Scientist: An arginine sits on a strand of this site, with aspartates, an isoleucine and a proline nearby. The target is a bacterial methylmalonyl-CoA epimerase, and the design is a 64-residue minibinder.

The target sequence is: MAFKTICVDHVGIACAGTLEEAAKIYTEVLGLKATGTEEVKEQGVATVFVPCGETLIELLVDITENNDGPIGKYIAKNGPGIQHMALRVDDIKAAIADLTEAGVRMIDKAPRNGAGQMKIAFIHPKSAGLLLELCQPAATYKD

The starting binder is: NPLTDRELMEEVYYLARRILHALGIDFNKFMKRVVAQVDEDMTRLEIAEIMVKILKEVLEEARQ

The predicted pose of the binder on its target:
Amino acid sequence: MAFKTICVDHVGIACAGTLEEAAKIYTEVLGLKATGTEEVKEQGVATVFVPCGETLIELLVDITENNDGPIGKYIAKNGPGIQHMALRVDDIKAAIADLTEAGVRMIDKAPRNGAGQMKIAFIHPKSAGLLLELCQPAATYKD
Amino acid sequence: NPLTDRELMEEVYYLARRILHALGIDFNKFMKRVVAQVDEDMTRLEIAEIMVKILKEVLEEARQ
């Protein structure tokens, strides 16, 4: 393998309503801290980051006009819930290449920008059993 | 097996993330500062050094 899988980086949770509403149980009941927000406009998603120990909870809301981005579609089909899990890898470009050669169905054929200053790529649920993200900190990414 | 530059980078990234998350400090803002100081020809060791430098600055700011 030309890359290593490091850890579960974060879990993305599809939430109805606003980011503030989505964060409430975590911050007001569970005693966690929301440490920032970000919009990824090319995906139609807004995110609030809620660290929890060694991993990160990403609460995701749809920001498209018709609630028809990936989060809105997920909720329409499944209701709110865990929309994806992310694995941090040490070389996302090598990971995409190796997985593609192994016959893994990739949603993203090249790294793209994601929340949290990451390069990301999704594996198709038919291959991974869930919507699985690979991520690498953009600061460490080399073309 | 000697420690690779890639393994060092992951440990520095992990440590910075763990510290800032535990303190409730915005890690995404920290990484934006790191990205602003990284250029294409830097080695992974140089990038790790930038992360450590900025982490120290952020922690000093938080103690004010």

How do they meet?

Colleague: Every structure and outcome here is computed by a structural model, so the effects are plausible but have not been measured. The binder's first helix lies against that arginine, target R88, and against target I6, D9, E54, D90, P137 and T140. Its second helix reaches target Q117 and A139, and the following loop meets target K142. Each variant is compared with the best design so far, the parent sequence.

Scientist: What does D26T do, in the loop after the binder's first helix?

Colleague: It is predicted to diminish binding. The aspartate rests against target T35, while the threonine variant cannot be placed reliably, so there are no new contacts to compare. Aspartate may help shape the turn into the second helix, but that is an inference. D26 stays.

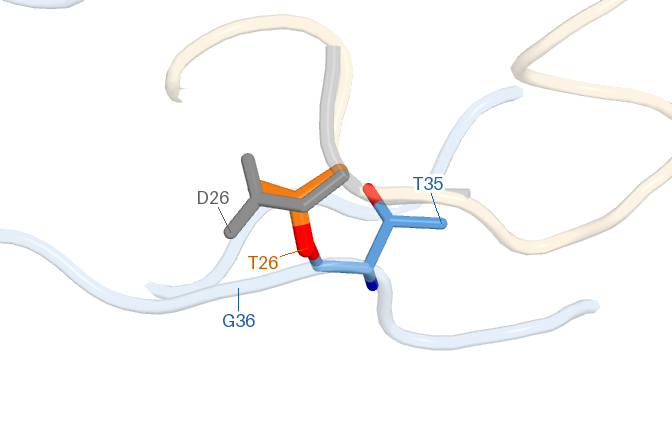
D26T is shown with the old side chain in gray, the new one in orange, and target T35 and G36 in blue. In every panel, a dashed line is a polar contact in that particular model; the description keeps to bonds found in a majority of the models.

Scientist: And reversing a charge in the third helix, with R44D?

Colleague: That change is expected to enhance affinity. The arginine only grazes target D90, Q136 and T140, whereas the aspartate forms a salt bridge with target K142. Binder E40 loses its backbone hydrogen bond to the same lysine, but pairing opposite charges apparently outweighs that. R44D enters the parent sequence.

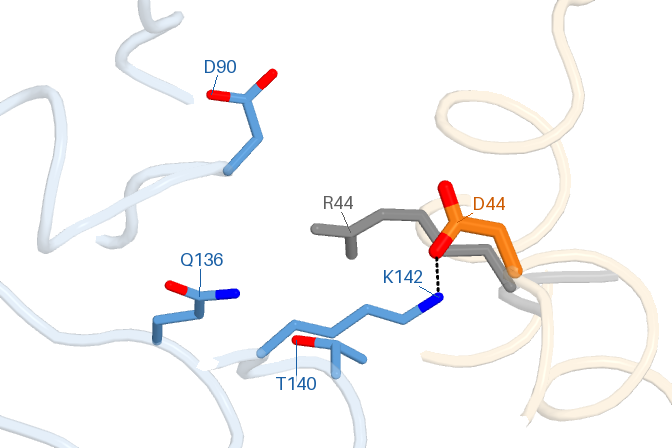
R44D is shown with target D90, Q136, T140 and K142.

Scientist: What about E10F, in the first helix?

Colleague: It is predicted to boost binding. In the parent sequence, the glutamate lies against target I6. Phenylalanine keeps that contact and adds target R88, D90, P137 and T140. Even charged and polar residues have carbon atoms that a ring can rest on, so this patch probably suits a broad, nonpolar side chain. F10 is carried forward.

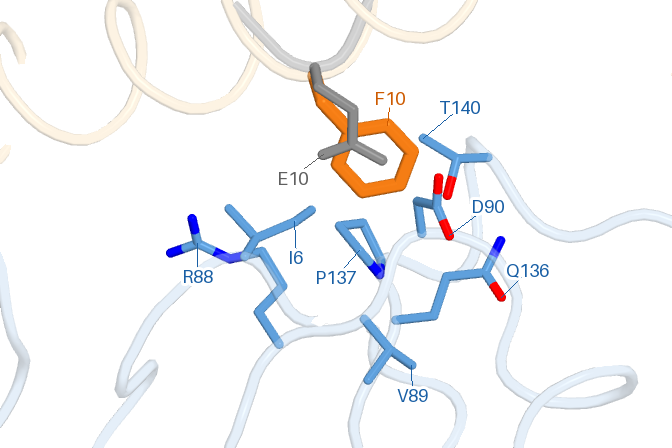
E10F is shown among target I6, R88, D90, P137 and T140.

Scientist: Does T43S matter, in the loop before the third helix?

Colleague: It is predicted to be neutral. Both residues merely brush target K142, so threonine's extra methyl group seems to add little. Elsewhere, the salt bridge from binder R18 to target E54 disappears without an evident cost. The parent sequence keeps T43.

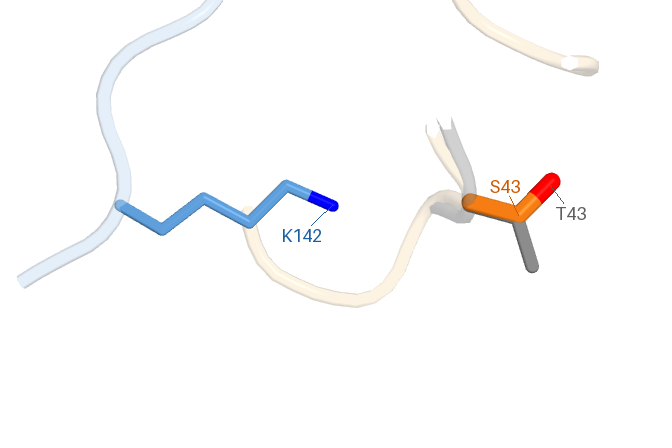
T43S is shown beside target K142.

Scientist: Back at binder position 10, how does F10Q fare?

Colleague: The calculation strongly disfavors it. Glutamine still meets target I6 and D90 but gives up R88, P137 and T140. Binder R6 also trades its hydrogen bond to the backbone of target D90 for a salt bridge with target D91. A slim, polar amide probably covers this patch too poorly, and F10 stays.

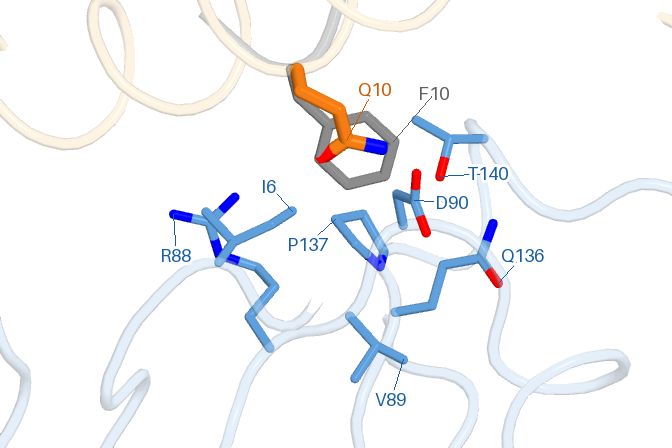
F10Q is shown with target I6, R88, D90, P137 and T140.

Scientist: And with a nonpolar side chain there, F10V?

Colleague: That is predicted to be highly damaging. The model finds no dependable placement for this variant, so I cannot say which of the ring's contacts survive. Valine may be too short to span the surface from target I6 to T140. The change is dropped.

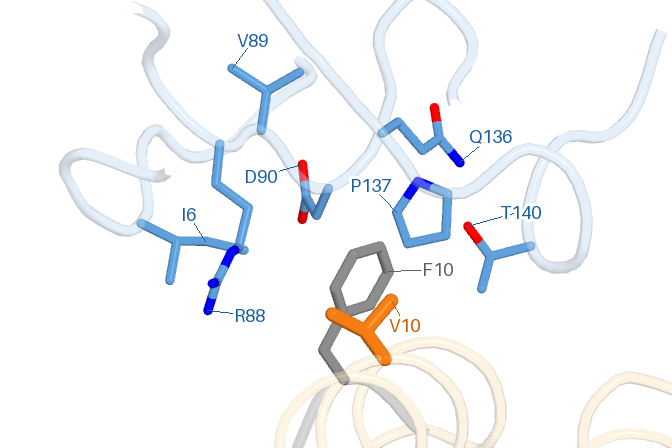
F10V is shown facing target I6, R88, D90, P137 and T140.

Scientist: What happens with M42L, in the loop after the binder's second helix?

Colleague: It is predicted to be tolerated, with no gain. Methionine and leucine make the same hydrogen bond to target K142. It comes from the binder's backbone, which probably explains why the swap matters so little. M42 remains.

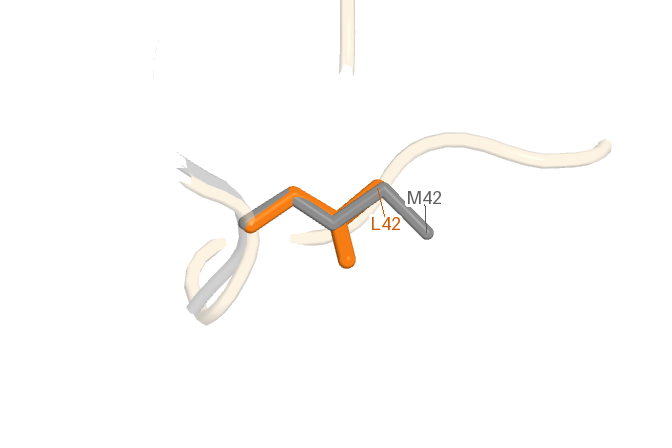
M42L is shown with no target residue near enough to be drawn.

Scientist: How about K32Q, in the second helix itself?

Colleague: Affinity is expected to stay about the same. Lysine leans on target Q117, and so does glutamine, which suggests that this contact does not need a positive charge. The parent sequence retains K32.

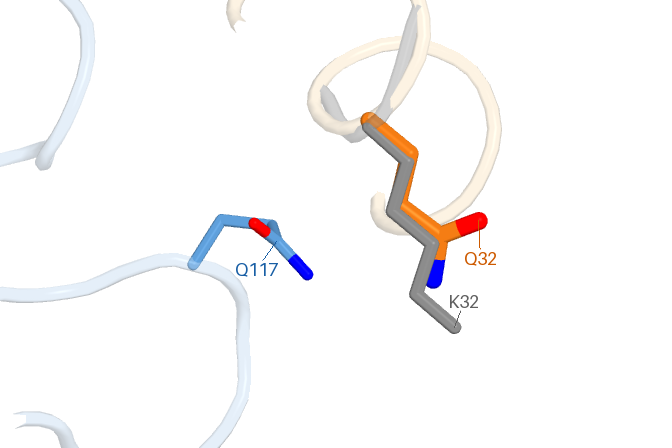
K32Q is shown next to target Q117.

Scientist: What does M9L do in the first helix?

Colleague: It is expected to reduce affinity sharply. Methionine sits against target T140, while the leucine variant has no trustworthy modelled position. Both are hydrophobic, but branched leucine may not fit where a flexible, unbranched chain does. Without new contacts to inspect, that is a guess. M9 is kept.

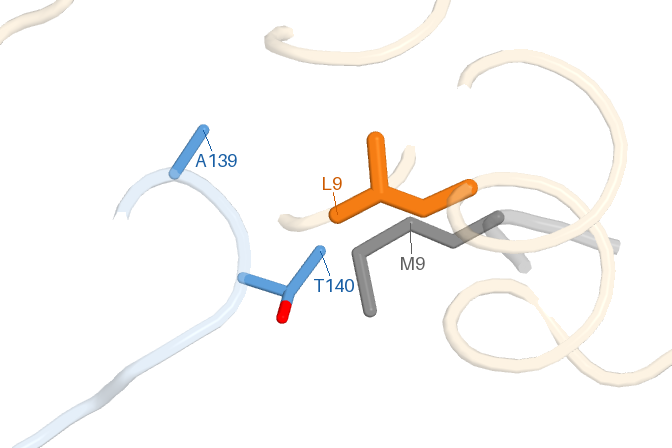
M9L is shown with target A139 and T140.

Scientist: And F10I, next door?

Colleague: This change is predicted to be severely deleterious. Isoleucine holds on to target D90 and T140 but misses I6, R88 and P137. In addition, binder Y13 leaves target R88, and binder Y14 abandons target E54 for a hydrogen bond to target D9. Nonpolar character alone seems insufficient without the ring's reach and shape, so F10 stays.

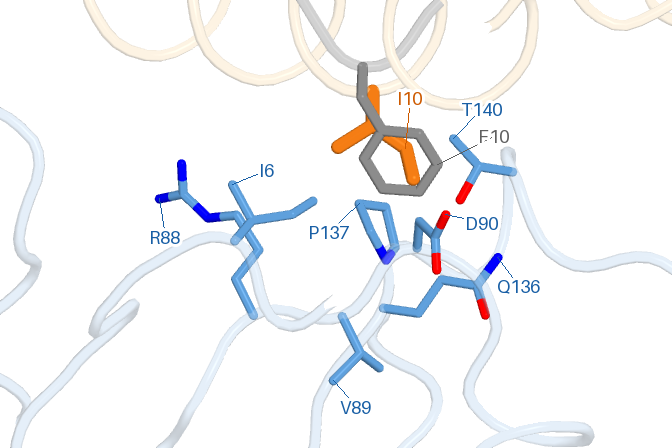
F10I is shown among target I6, R88, D90, P137 and T140.

Scientist: What about I47L, in the binder's third helix?

Colleague: It is predicted to diminish binding greatly. Isoleucine lightly touches target A139 and K142, and leucine is just as lightly in touch with A139 and T140, so the local contacts explain little. Farther away, binder F10 loses target I6 and R88, binder Y13 loses R88 too, and binder Y14 settles onto target R88 and P137. Moving the branch point may alter how the helices sit together and shift the first helix. The change is not kept.

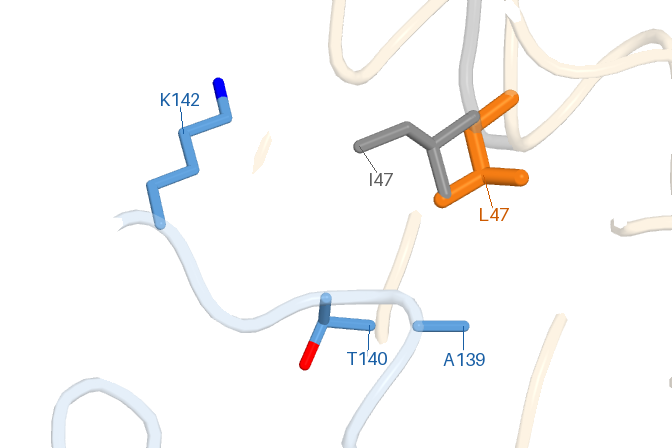
I47L is shown near target A139, T140 and K142.

Scientist: How does F10M compare with the parent sequence?

Colleague: It is strongly disfavored by the calculation. Methionine reaches the same target residues as phenylalanine, so the partners at this position don't explain the result. However, binder Y13 comes off target R88, and binder Y14 leaves target E54 to hydrogen-bond with target D9 and R88, while binder R6 gains contact with target D90. A rigid, flat ring may support its neighbors in a way that a flexible chain cannot. F10 remains.

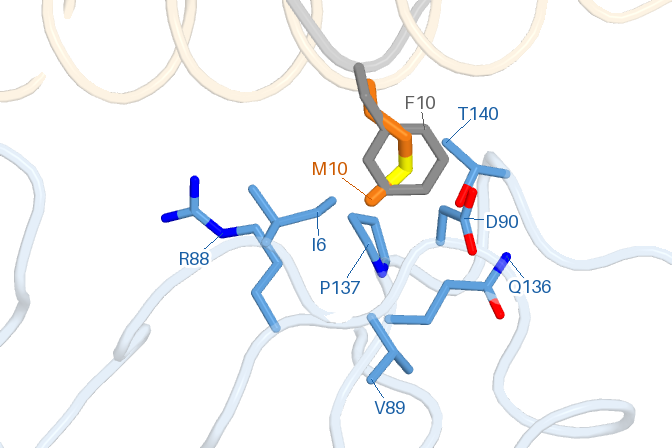
F10M is shown with target I6, R88, D90, P137 and T140.

Scientist: What comes of E40D, in the loop between the second and third helices?

Colleague: The prediction is neutral. Glutamate lies near the like charge of target D143, and the shorter aspartate only skims target Y141, K142 and D143. The charge is unchanged and no firm interaction appears, which may be why little happens. E40 stays.

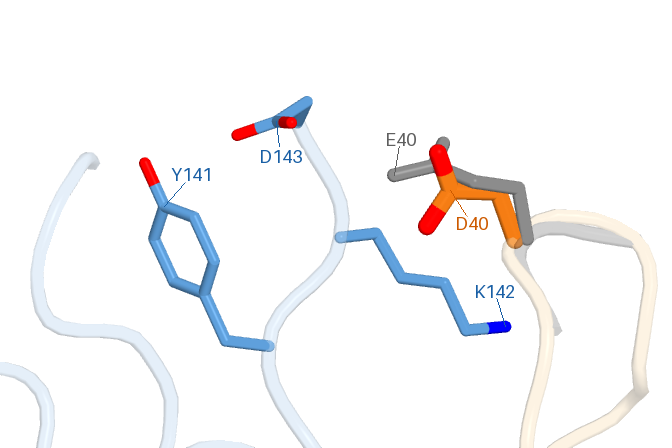
E40D is shown alongside target Y141, K142 and D143.

Scientist: And I47R, in the third helix?

Colleague: That is predicted to be advantageous. Where isoleucine makes only glancing contact, arginine hydrogen-bonds to the backbone of target A139 and Y141 and lies along target K142. Binder E40 also comes to rest on that lysine. Arginine has the length and the hydrogen-bond donors to reach backbone carbonyls, which isoleucine and leucine lack, and this seems to outweigh the nearby positive charge. R47 joins the parent sequence.

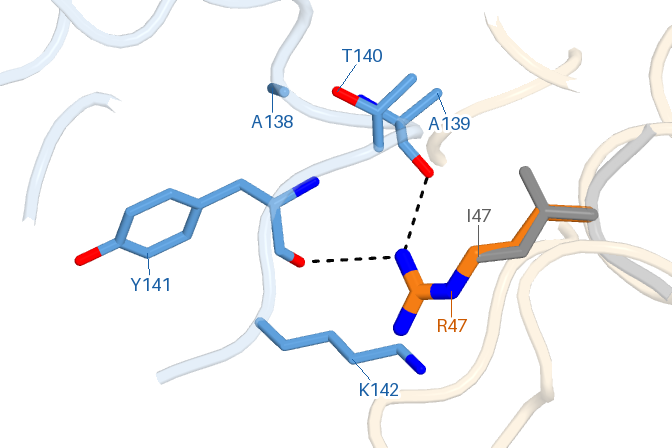
I47R is shown with target A138, A139, T140, Y141 and K142.

Scientist: What does R6Q do, near the start of the first helix?

Colleague: It is predicted to be tolerated, though no better. Arginine donates a hydrogen bond to the backbone of target D90, a residue that glutamine hardly reaches. That bond appears to be worth little, perhaps because water can replace it. R6 is retained.

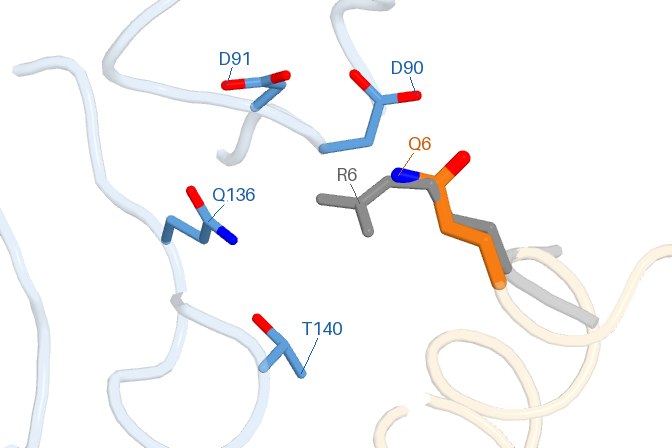
R6Q is shown near target D90, D91, Q136 and T140.

Scientist: Farther along that helix, what about Y13T?

Colleague: It is expected to reduce affinity. Tyrosine covers target R88 and P137, but threonine reaches only the proline. Binder Y14 loses its packing against target E54 and gains hydrogen bonds to target D9 and R88, and binder F10 picks up target Q136. These gains apparently cannot replace a ring lying on the arginine, so Y13 stays.

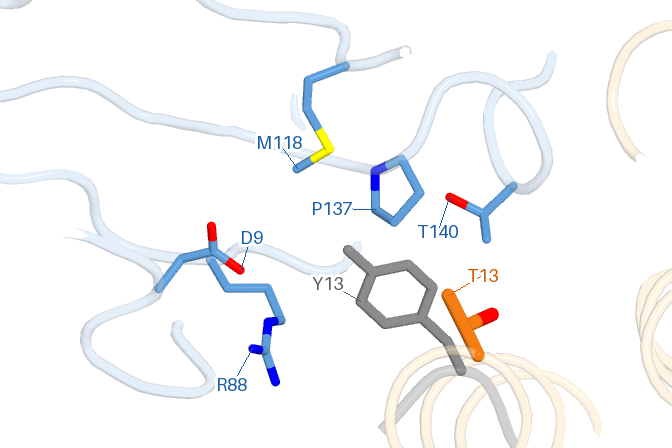
Y13T is shown with target D9, R88, M118, P137 and T140.

Scientist: And H21N, toward the end of the same helix?

Colleague: The calculation has no real preference. Histidine and asparagine both sit against target P51, so the smaller amide seems to serve as well as the ring. The parent sequence keeps H21.

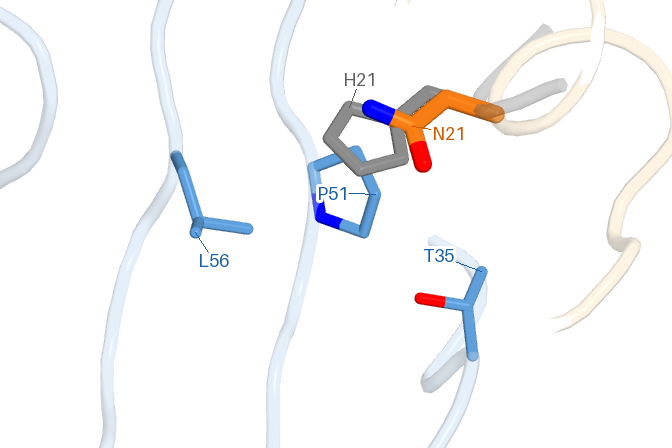
H21N is shown beside target T35, P51 and L56.

Scientist: What does Y14R do, in the middle of that helix?

Colleague: It is predicted to be beneficial. Tyrosine rests against target E54 and hydrogen-bonds to it. Arginine preserves the packing and makes a salt bridge, and its full positive charge is probably the better match for the glutamate. R14 is carried forward.

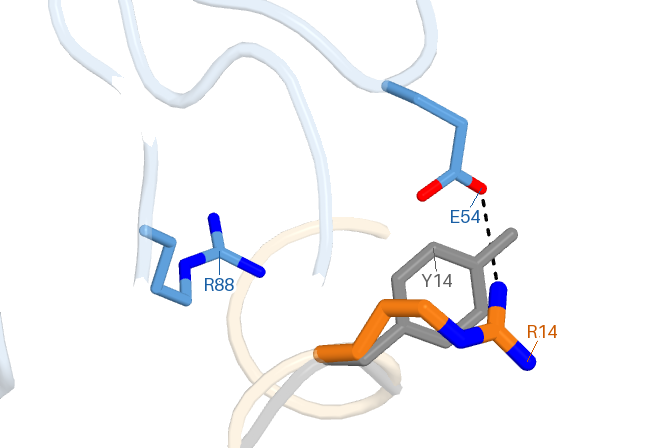
Y14R is shown with target E54 and R88.

Scientist: Which design comes out best overall?

Colleague: The one carrying E10F+Y14R+R44D+I47R, which is predicted to bind far better than the start and has a confidently modelled interface.

Its sequence is: NPLTDRELMFEVYRLARRILHALGIDFNKFMKRVVAQVDEDMTDLERAEIMVKILKEVLEEARQ

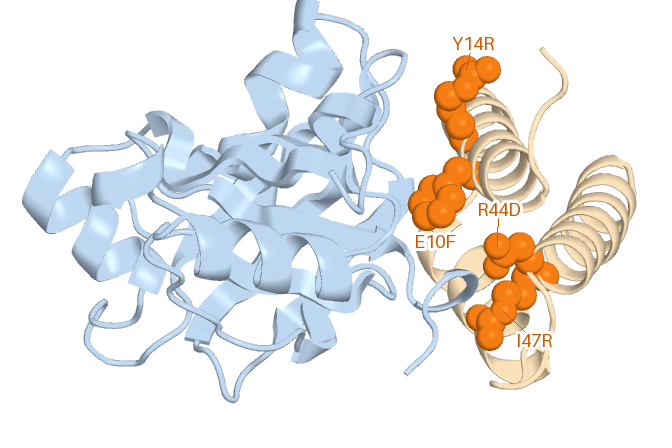
The whole final complex is shown with the target in pale blue, the binder in pale orange, and the side chains changed by E10F+Y14R+R44D+I47R as orange spheres.

Scientist: So what does this target want from a binder?

Colleague: The predictions favor aromatic rings on the first helix, with binder F10 over target I6, D90, P137 and T140, and binder Y13 over target R88 and P137. Beside them, they prefer methionine at binder position 9, against target T140.

Around that center, the favored design pairs opposite charges. Binder R14 meets target E54, and binder D44 meets target K142. Binder E7, R17 and R18 also form salt bridges, to target K4, D9 and E54 respectively, though no variant tests them. At binder position 47, the calculation favors arginine, a long donor that reaches the backbone of target A139 and Y141.

Binder positions 6, 21, 32, 40, 42 and 43 each tolerate the one change tried. The predictions argue against glutamine, valine, isoleucine or methionine at binder position 10, threonine at 13 or 26, and leucine at 9 or 47, however conservative those leucine swaps look.